The target is an EfeO-type cupredoxin-like domain-containing protein from Actinomycetota.

Target sequence: MAWFDTTNTNLEVASTSSGGLVLAFQLPTLAPPTAAVGPTSSTPPCQPSGSSTTLQIVAPAGAAANGFDKSCLAVASGKAFEVDFANNDPPNIHNWALFTDSSATNQLGGGTISQPVSGGQTQSYQVKALQPGQYFFHCDFHPLTMTGTFVVAKP

Starting minibinder: QPYFDKDGFFRFPASDGFAMYVEGNRLVMEIEKKVLKSVGSQIKTIIDDNRKLAEKYVEEYRAQ

Structure prediction before any mutation:
Amino acid sequence: MAWFDTTNTNLEVASTSSGGLVLAFQLPTLAPPTAAVGPTSSTPPCQPSGSSTTLQIVAPAGAAANGFDKSCLAVASGKAFEVDFANNDPPNIHNWALFTDSSATNQLGGGTISQPVSGGQTQSYQVKALQPGQYFFHCDFHPLTMTGTFVVAKP
Amino acid sequence: QPYFDKDGFFRFPASDGFAMYVEGNRLVMEIEKKVLKSVGSQIKTIIDDNRKLAEKYVEEYRAQ
Repeated sequence: MAWFDTTNTNLEVASTSSGGLVLAFQLPTLAPPTAAVGPTSSTPPCQPSGSSTTLQIVAPAGAAANGFDKSCLAVASGKAFEVDFANNDPPNIHNWALFTDSSATNQLGGGTISQPVSGGQTQSYQVKALQPGQYFFHCDFHPLTMTGTFVVAKP
Repeated sequence: QPYFDKDGFFRFPASDGFAMYVEGNRLVMEIEKKVLKSVGSQIKTIIDDNRKLAEKYVEEYRAQ
């Protein structure tokens, strides 16, 4: 597969024994770290809108670069809830996935990378009741830009 | 948020079957077969979108 120019040293492409791909793009020299992460806004958590258990979130046009329409969703604890996702960003695929934290290793709900939502389509996700706390969501296809905090409020 | 793992690689949080990290002077993406099957023809666009943003994070990190 020749999606990228492989005639120079800026990109190396290899297939794996399991049928996957490894791509390596050349970068300028990387400096050692001085701080753990880039700037984070000290934004307070959002709050539930009353007792509603149905939430809406949208991938607007330009979402791959700019994120979801919301960076925070919230629900009351103790109740299962639904997240209604709309992909308004054709021709891109997106989804919505909920995790225990920003490492995105323990999924609690939403879609998987095998479950894209096409531009112009919607998808509802049912999620079990969660304990109070802060959780993390992203789009599986744009996990660097399309991120947010999910708040489960104390009773 | 990008982070350094226990082996010193600068990693980006990513999805199951789609890993992104810096190794030496290279941005590396590892994409499992299930992801390739699922995203089909969108794979190039997804790679390009994530590459641009990962490179932006590297530049911003270096500027700190």

All structures and outcomes here are computed predictions, and none has been tested by experiment.

What happens when the binder takes N25M, M29I and L36M together? Loop residue N25 hydrogen-bonds to target L27, strand residue M29 pairs with target L23 and touches F25, and helical L36 rests on target G20 and L21.

Prediction: The variant underperforms the start by a wide margin in silico and is dropped. It cannot be placed reliably on the target. Disturbed strand pairing is a possible cause, but no single edit can be blamed.

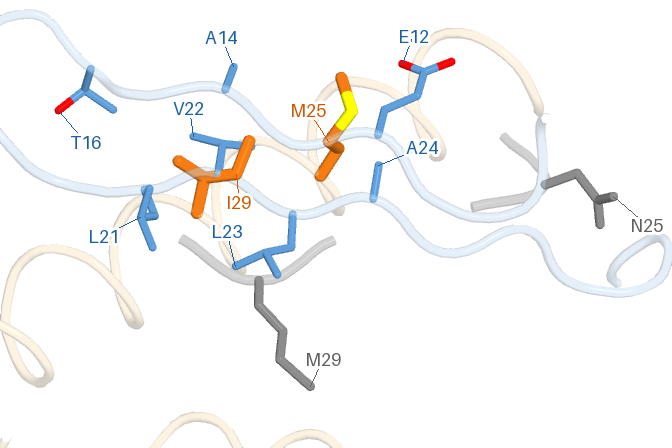
N25M and M29I overlaid on the earlier pose near target L21 to A24, with old side chains gray, new ones orange and target residues blue. In every panel, a dashed line is a polar contact in that particular model; the description keeps to bonds found in a majority of the models.

How about N25D, Q42H and K44P? N25 bonds to the backbone of target L27, while Q42 and K44, in the binder's second helix, touch target I93 and F4 respectively.

Prediction: Expected affinity is about the same, so the start remains the working design. D25 keeps a backbone bond to target L27 and adds bonds to Q26, H42 stays on target I93, and P44 meets target W3.

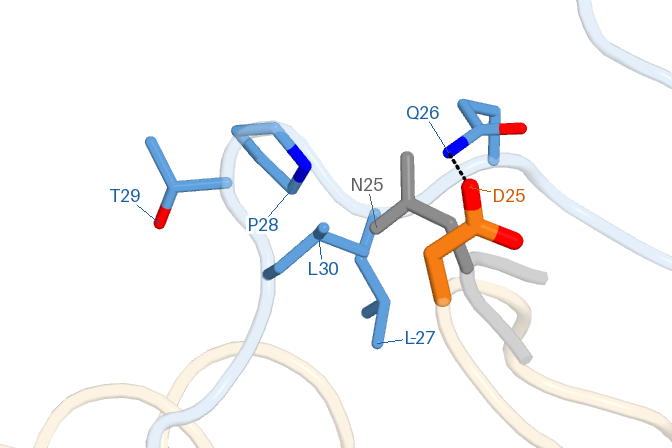
N25D beside target Q26, L27 and P28.

What does V28M do on its own? V28 lies in the binder's fourth strand and only grazes target V22, L23 and A24.

Prediction: The edit is expected to reduce affinity sharply and is discarded. No dependable bound arrangement emerges. Valine's branched side chain favors strands, so it may support the pairing geometry despite its light contact.

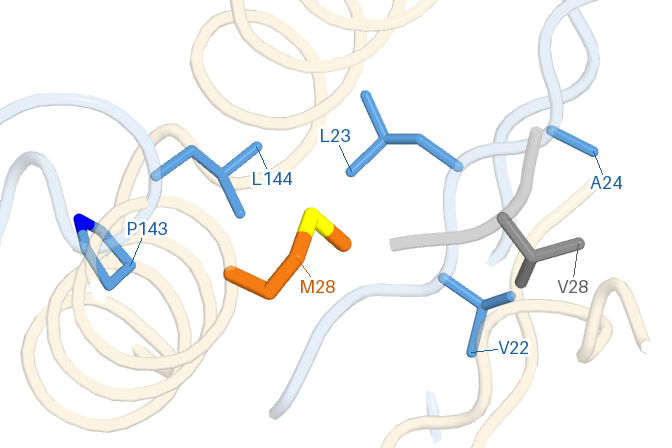
V28M overlaid on the earlier pose, with target V22, L23 and A24.

What if the second helix receives I47E, N50I and A54F? I47 sits against target F4, L23 and F25, N50 hydrogen-bonds to the backbone of target F141, and A54 brushes target L144.

Prediction: In silico this variant greatly underperforms the working design, which stays. Its placement is uncertain. A charge among nonpolar groups, a lost hydrogen bond or a crowded ring could each be responsible.

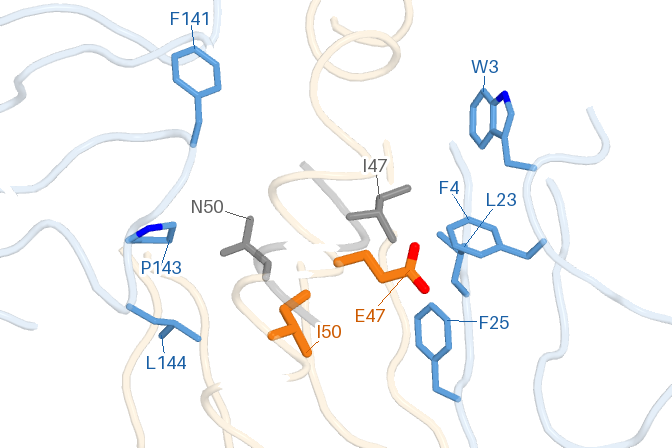
I47E and N50I overlaid on the earlier pose, with target F4, L23, F25 and F141.

How does S38K fare? S38, in the binder's first helix, hydrogen-bonds to the backbone of target I113 and touches S114.

Prediction: Lysine is expected to reduce affinity and is not kept. It lies against target S114 and P116 without the hydrogen bond. The bond need not be the cause, since lysine's length or charge may suit this loop poorly.

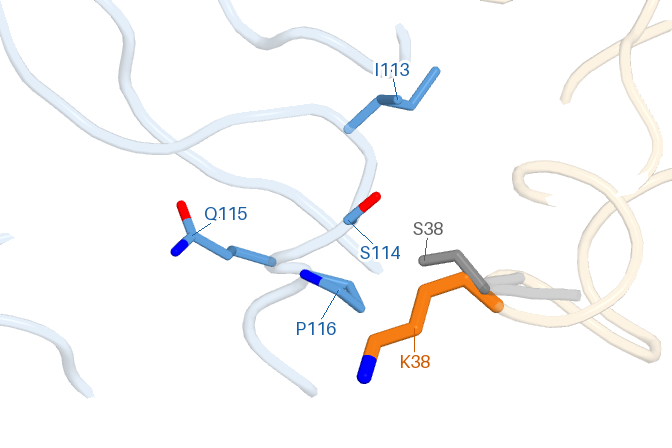
S38K beside target I113 to P116.

What follows from L53G? L53, in the second helix, leans on target L144 and T145.

Prediction: The variant outperforms the start in silico and becomes the working design. G53 hardly reaches those residues. Binder D49 gains contact with target A64, while binder F18 and S38 lose their packing against target I113 and S114. Perhaps leucine is too bulky here, and removing it lets the helix settle differently.

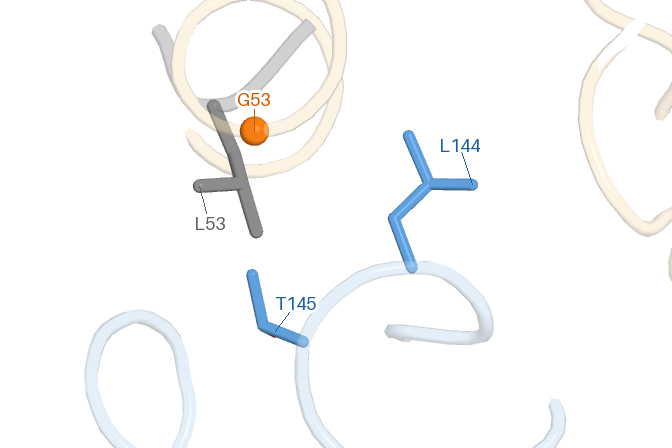
L53G with target L144 and T145.

What do G53P, Y57L and E59A do to that design? All lie in the second helix, where G53 skims target L144 and T145, Y57 touches target L144, and E59 has no consistent partner.

Prediction: Together they are expected to enhance affinity, and all three join the working design. P53 fits against target L144 and T145, L57 keeps the L144 contact, and A59 remains uninvolved. Compact proline may restore packing without leucine's reach, though its contribution is not isolated.

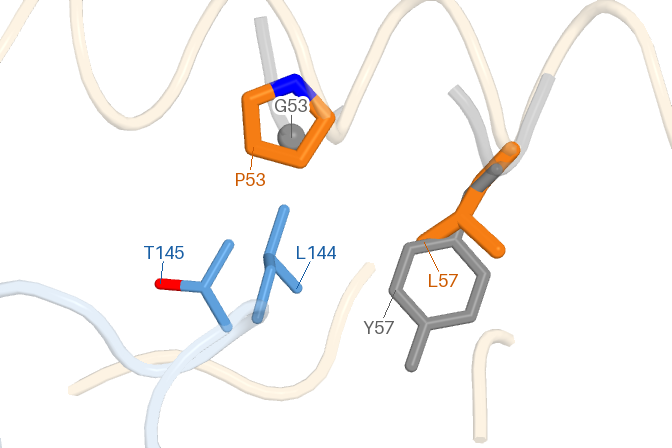
G53P and Y57L with target L144 and T145.

What comes of S15A? In a binder loop, S15 touches target D140 and hydrogen-bonds to both its backbone and its side chain.

Prediction: Modelled affinity holds level, and serine stays. A15 nestles against target I113 and D140, so either the hydrogen bonds contribute little or the new packing offsets their loss.

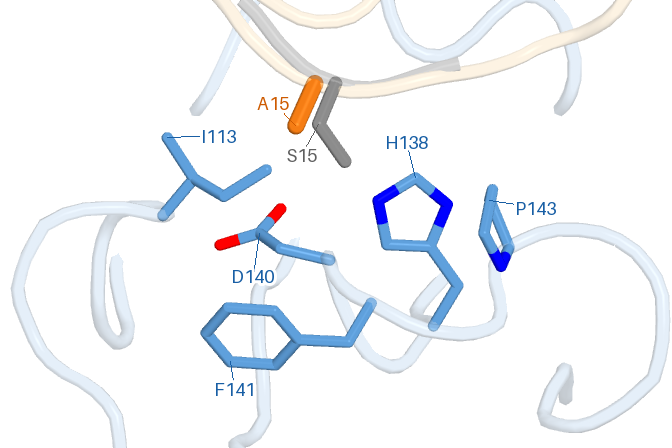
S15A among target I113, H138 and D140.

Where do D16E, L36Y and I47M lead? Loop residue D16 grazes target I113, while in the helices L36 touches target G20 and I47 contacts target L23 and F25.

Prediction: The variant underperforms heavily in silico and is set aside. E16 still grazes target I113, Y36 shifts to target L21, and M47 keeps target L23 but loses F25. Tyrosine's bulk or poorer packing at position 47 might explain the drop.

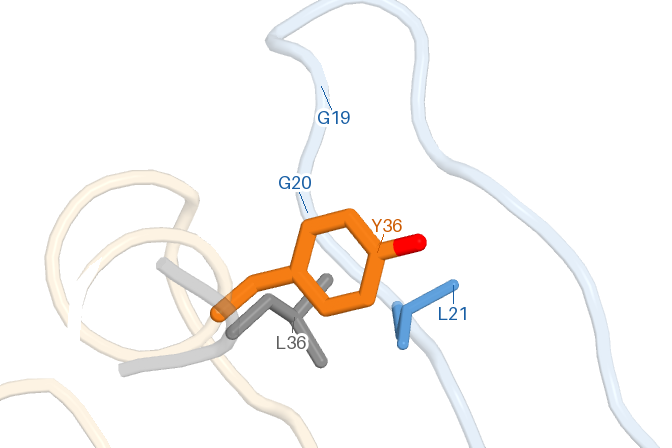
L36Y beside target G19, G20 and L21.

What about N25D, Q42N and D49Q? Binder N25 bonds to target Q26 and L27. In the second helix, Q42 bonds to the backbones of target P91 and I93, and D49 to target H142.

Prediction: The variant ties in silico, leaving the working design unchanged. D25 retains its backbone bonds, N42 merely touches target I93, and Q49 bonds to target N92 and H142 while reaching A64. Shortening one side chain and lengthening another may trade comparable contacts.

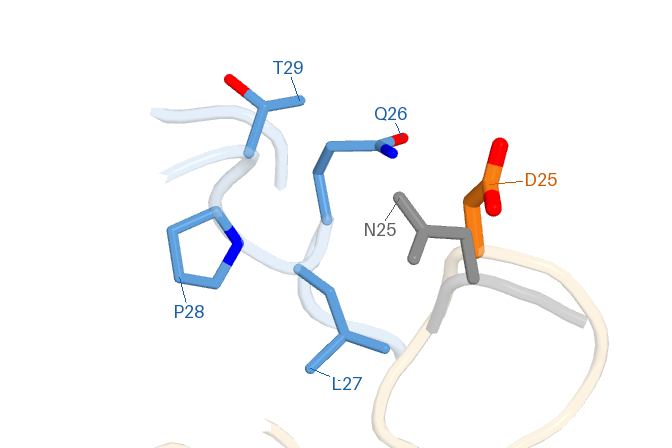
N25D with target Q26 to T29.

What is the effect of I31R? I31, in the fourth strand, pairs backbone to backbone with target L21.

Prediction: Arginine is expected to reduce affinity severely, so isoleucine stays. The variant finds no convincing position on the target. A long, charged side chain probably fits badly beside the target's nonpolar L21 and L23, disrupting the pairing.

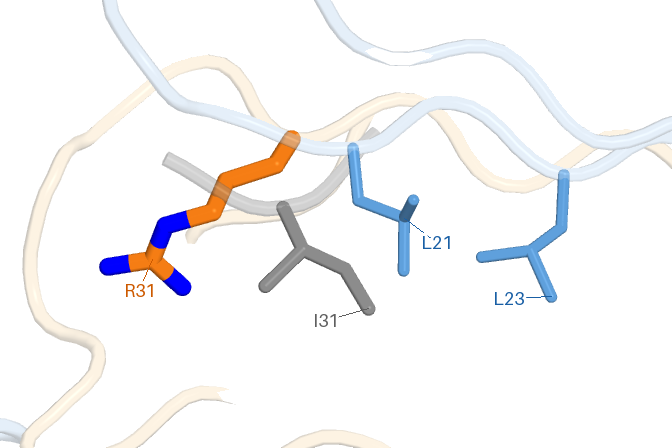
I31R overlaid on the earlier pose, with target L21 and L23.

How does the binder respond to A14S, S38A and D49Q? Loop residue A14 lightly touches target A104, H138 and P143. S38 bonds to target I113, and D49 to target H142.

Prediction: Little changes in silico, and none is adopted. S14 keeps the same light contacts, A38 swaps the hydrogen bond for contact with target S114, and Q49 again adds target N92 and A64. The serine bond at position 38 thus looks dispensable, at least in this combination.

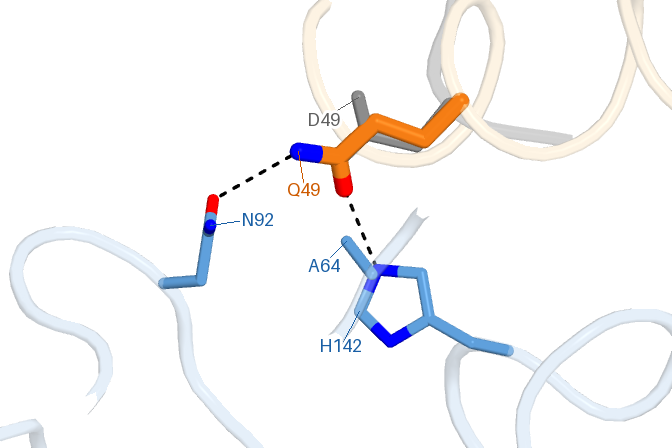
D49Q with target A64, N92 and H142.

What does reversing a charge with K33E do? K33, in the first helix, rests against target G19.

Prediction: Expected affinity is essentially unchanged, and lysine remains. E33 touches the same glycine, suggesting that charge matters little here. Binder I43 and I47 gain contacts with target W3 and F4, to no clear benefit.

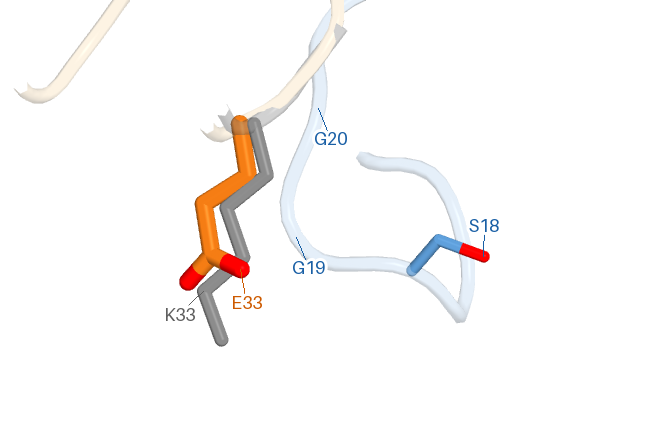
K33E beside target S18, G19 and G20.

And N25D by itself? In its loop, N25 bonds through its backbone to target Q26 and L27, and through its side chain to the backbone of that same L27.

Prediction: The variant matches the working design in silico and does not replace it. D25 loses the side-chain bond but preserves the backbone ones, which may be what this position mainly supplies.

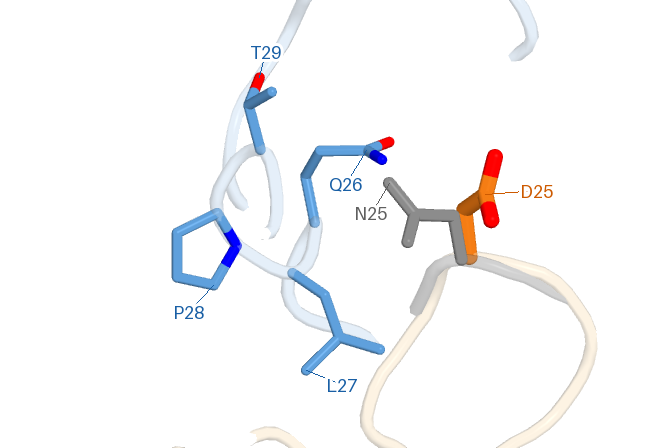
N25D near target Q26, L27 and P28.

What does M29F bring? M29, in the fourth strand, pairs with the backbone of target L23 and lies against F25.

Prediction: Computed affinity is comparable, and methionine is retained. F29 preserves both interactions, although binder L27 loses its packing with target F25. The site seems able to accommodate either nonpolar side chain.

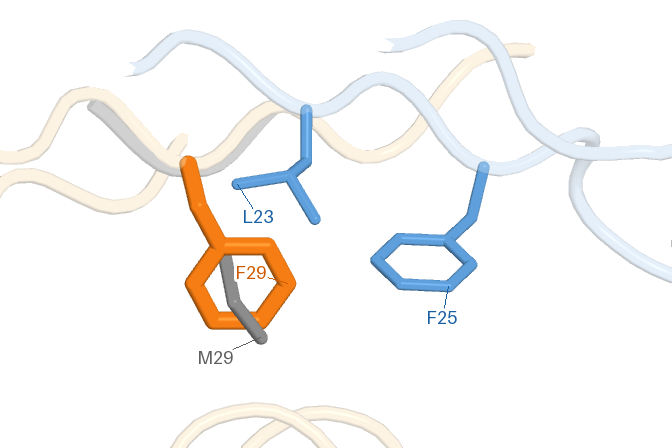
M29F with target L23 and F25.

How do K33E, D48E and D49Q combine? Among these helical residues, K33 touches target G19, D48 has no lasting contact, and D49 bonds to target H142.

Prediction: The result is a draw in silico, and the working design stands. E33 stays on target G19, E48 just reaches target F4, and Q49 adds target N92 and A64. Extra hydrogen bonds may gain little when they replace bonds to water.

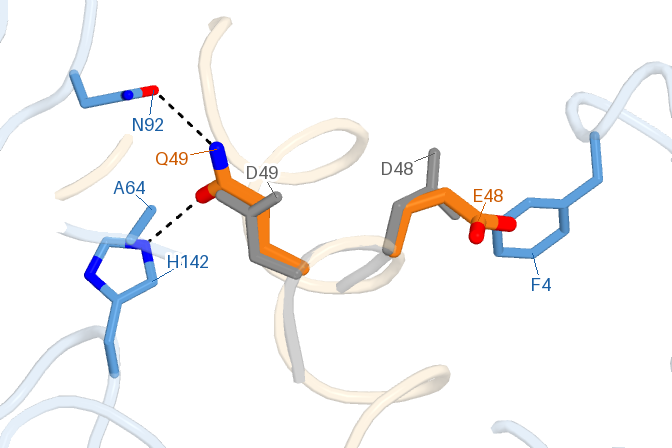
D49Q and D48E with target F4, A64, N92 and H142.

What does D48E do alone? D48 sits in the second helix without a regular partner on the target.

Prediction: No real shift in affinity is expected, and the edit is left out. E48 also lacks a steady contact, so lengthening the side chain at the same charge probably changes little.

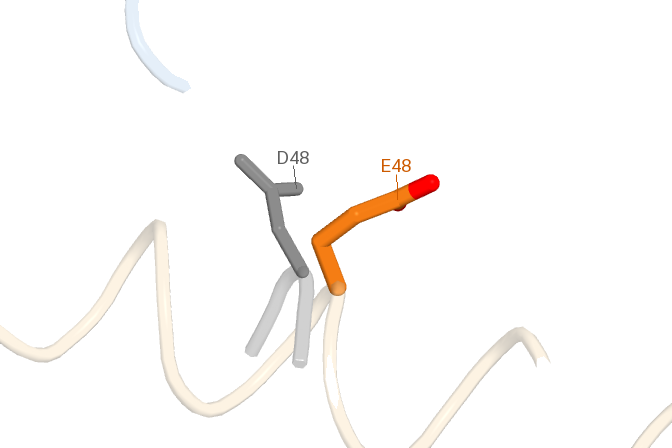
D48E, with no target residue close enough to draw.

What happens with S15A, M29F and D49Q together? Binder S15 bonds to target D140, M29 meets target L23 and F25, and D49 bonds to target H142.

Prediction: The variant performs on a par with the working design in silico and is not carried forward. A15 touches target I113 and D140, F29 holds the strand pairing, and Q49 bonds to target N92 and H142. The contacts are rearranged with no apparent net gain.

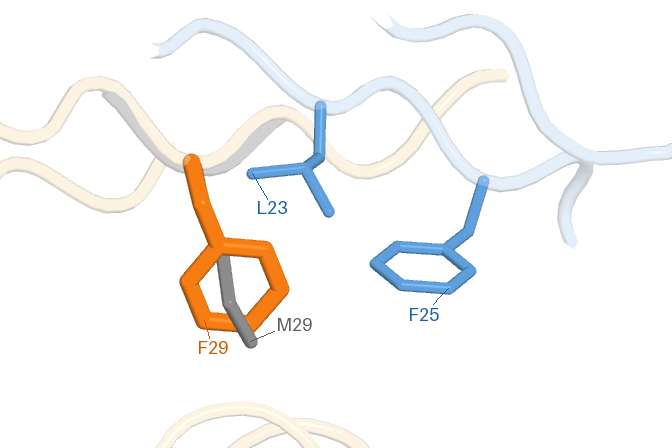
M29F beside target L23 and F25.

What results from N25D, S38A and Q42N? N25 hydrogen-bonds to target Q26 and L27, S38 to target I113, and Q42 to target P91 and I93.

Prediction: Expected affinity stays about level, so the working design is kept. D25 still bonds to target Q26 and L27, while A38 and N42 simply touch target S114 and I93. The lost hydrogen bonds may be minor, or offset by new ones from binder D25 and R26 to target Q26.

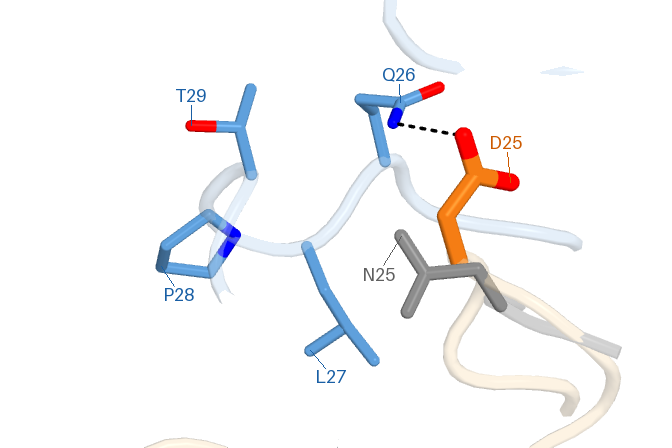
N25D alongside target Q26 to T29.

The best design overall carries L53P, reached by way of glycine, together with Y57L and E59A. It far outperforms the start in silico, and its interface is predicted with confidence.

Final sequence: QPYFDKDGFFRFPASDGFAMYVEGNRLVMEIEKKVLKSVGSQIKTIIDDNRKPAEKLVAEYRAQ

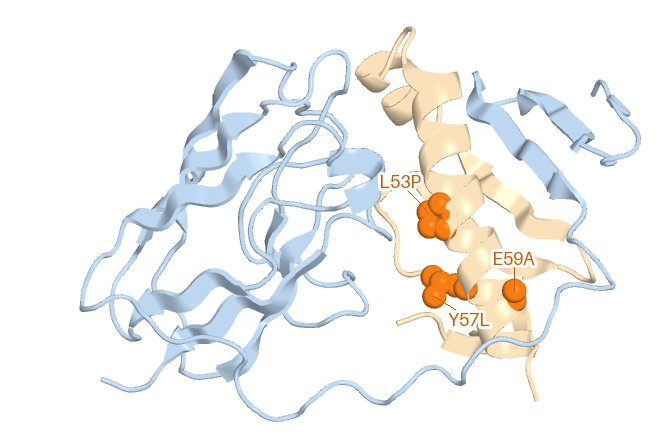
The whole final complex, with the target pale blue, the binder pale orange and the side chains changed by L53P, Y57L and E59A as orange spheres.

What, then, does this target want from a binder? The predictions favor an edge that pairs with the target's backbone, joining binder positions 25, 27, 29 and 31 to target L27, F25, L23 and L21. Asparagine or aspartate serves at 25, and methionine or phenylalanine at 29, with branched V28 and I31 best retained. Alongside, binder R26 forms a salt bridge with target E12.

Nonpolar side chains flank this pairing in the models. Binder I47 covers target L23 and F25, binder V39 and I46 meet target I93 and F141, and binder F12, M20, P53 and L57 gather around target L144. A compact residue is favored over leucine at 53. Binder positions 15, 33, 42, 48 and 49 appear more forgiving, and 38 accepts serine or alanine.

The predictions argue against methionine at binder position 28, arginine at 31 and lysine at 38. They also suggest caution with binder L36, I47 and N50, although those are changed only alongside other edits.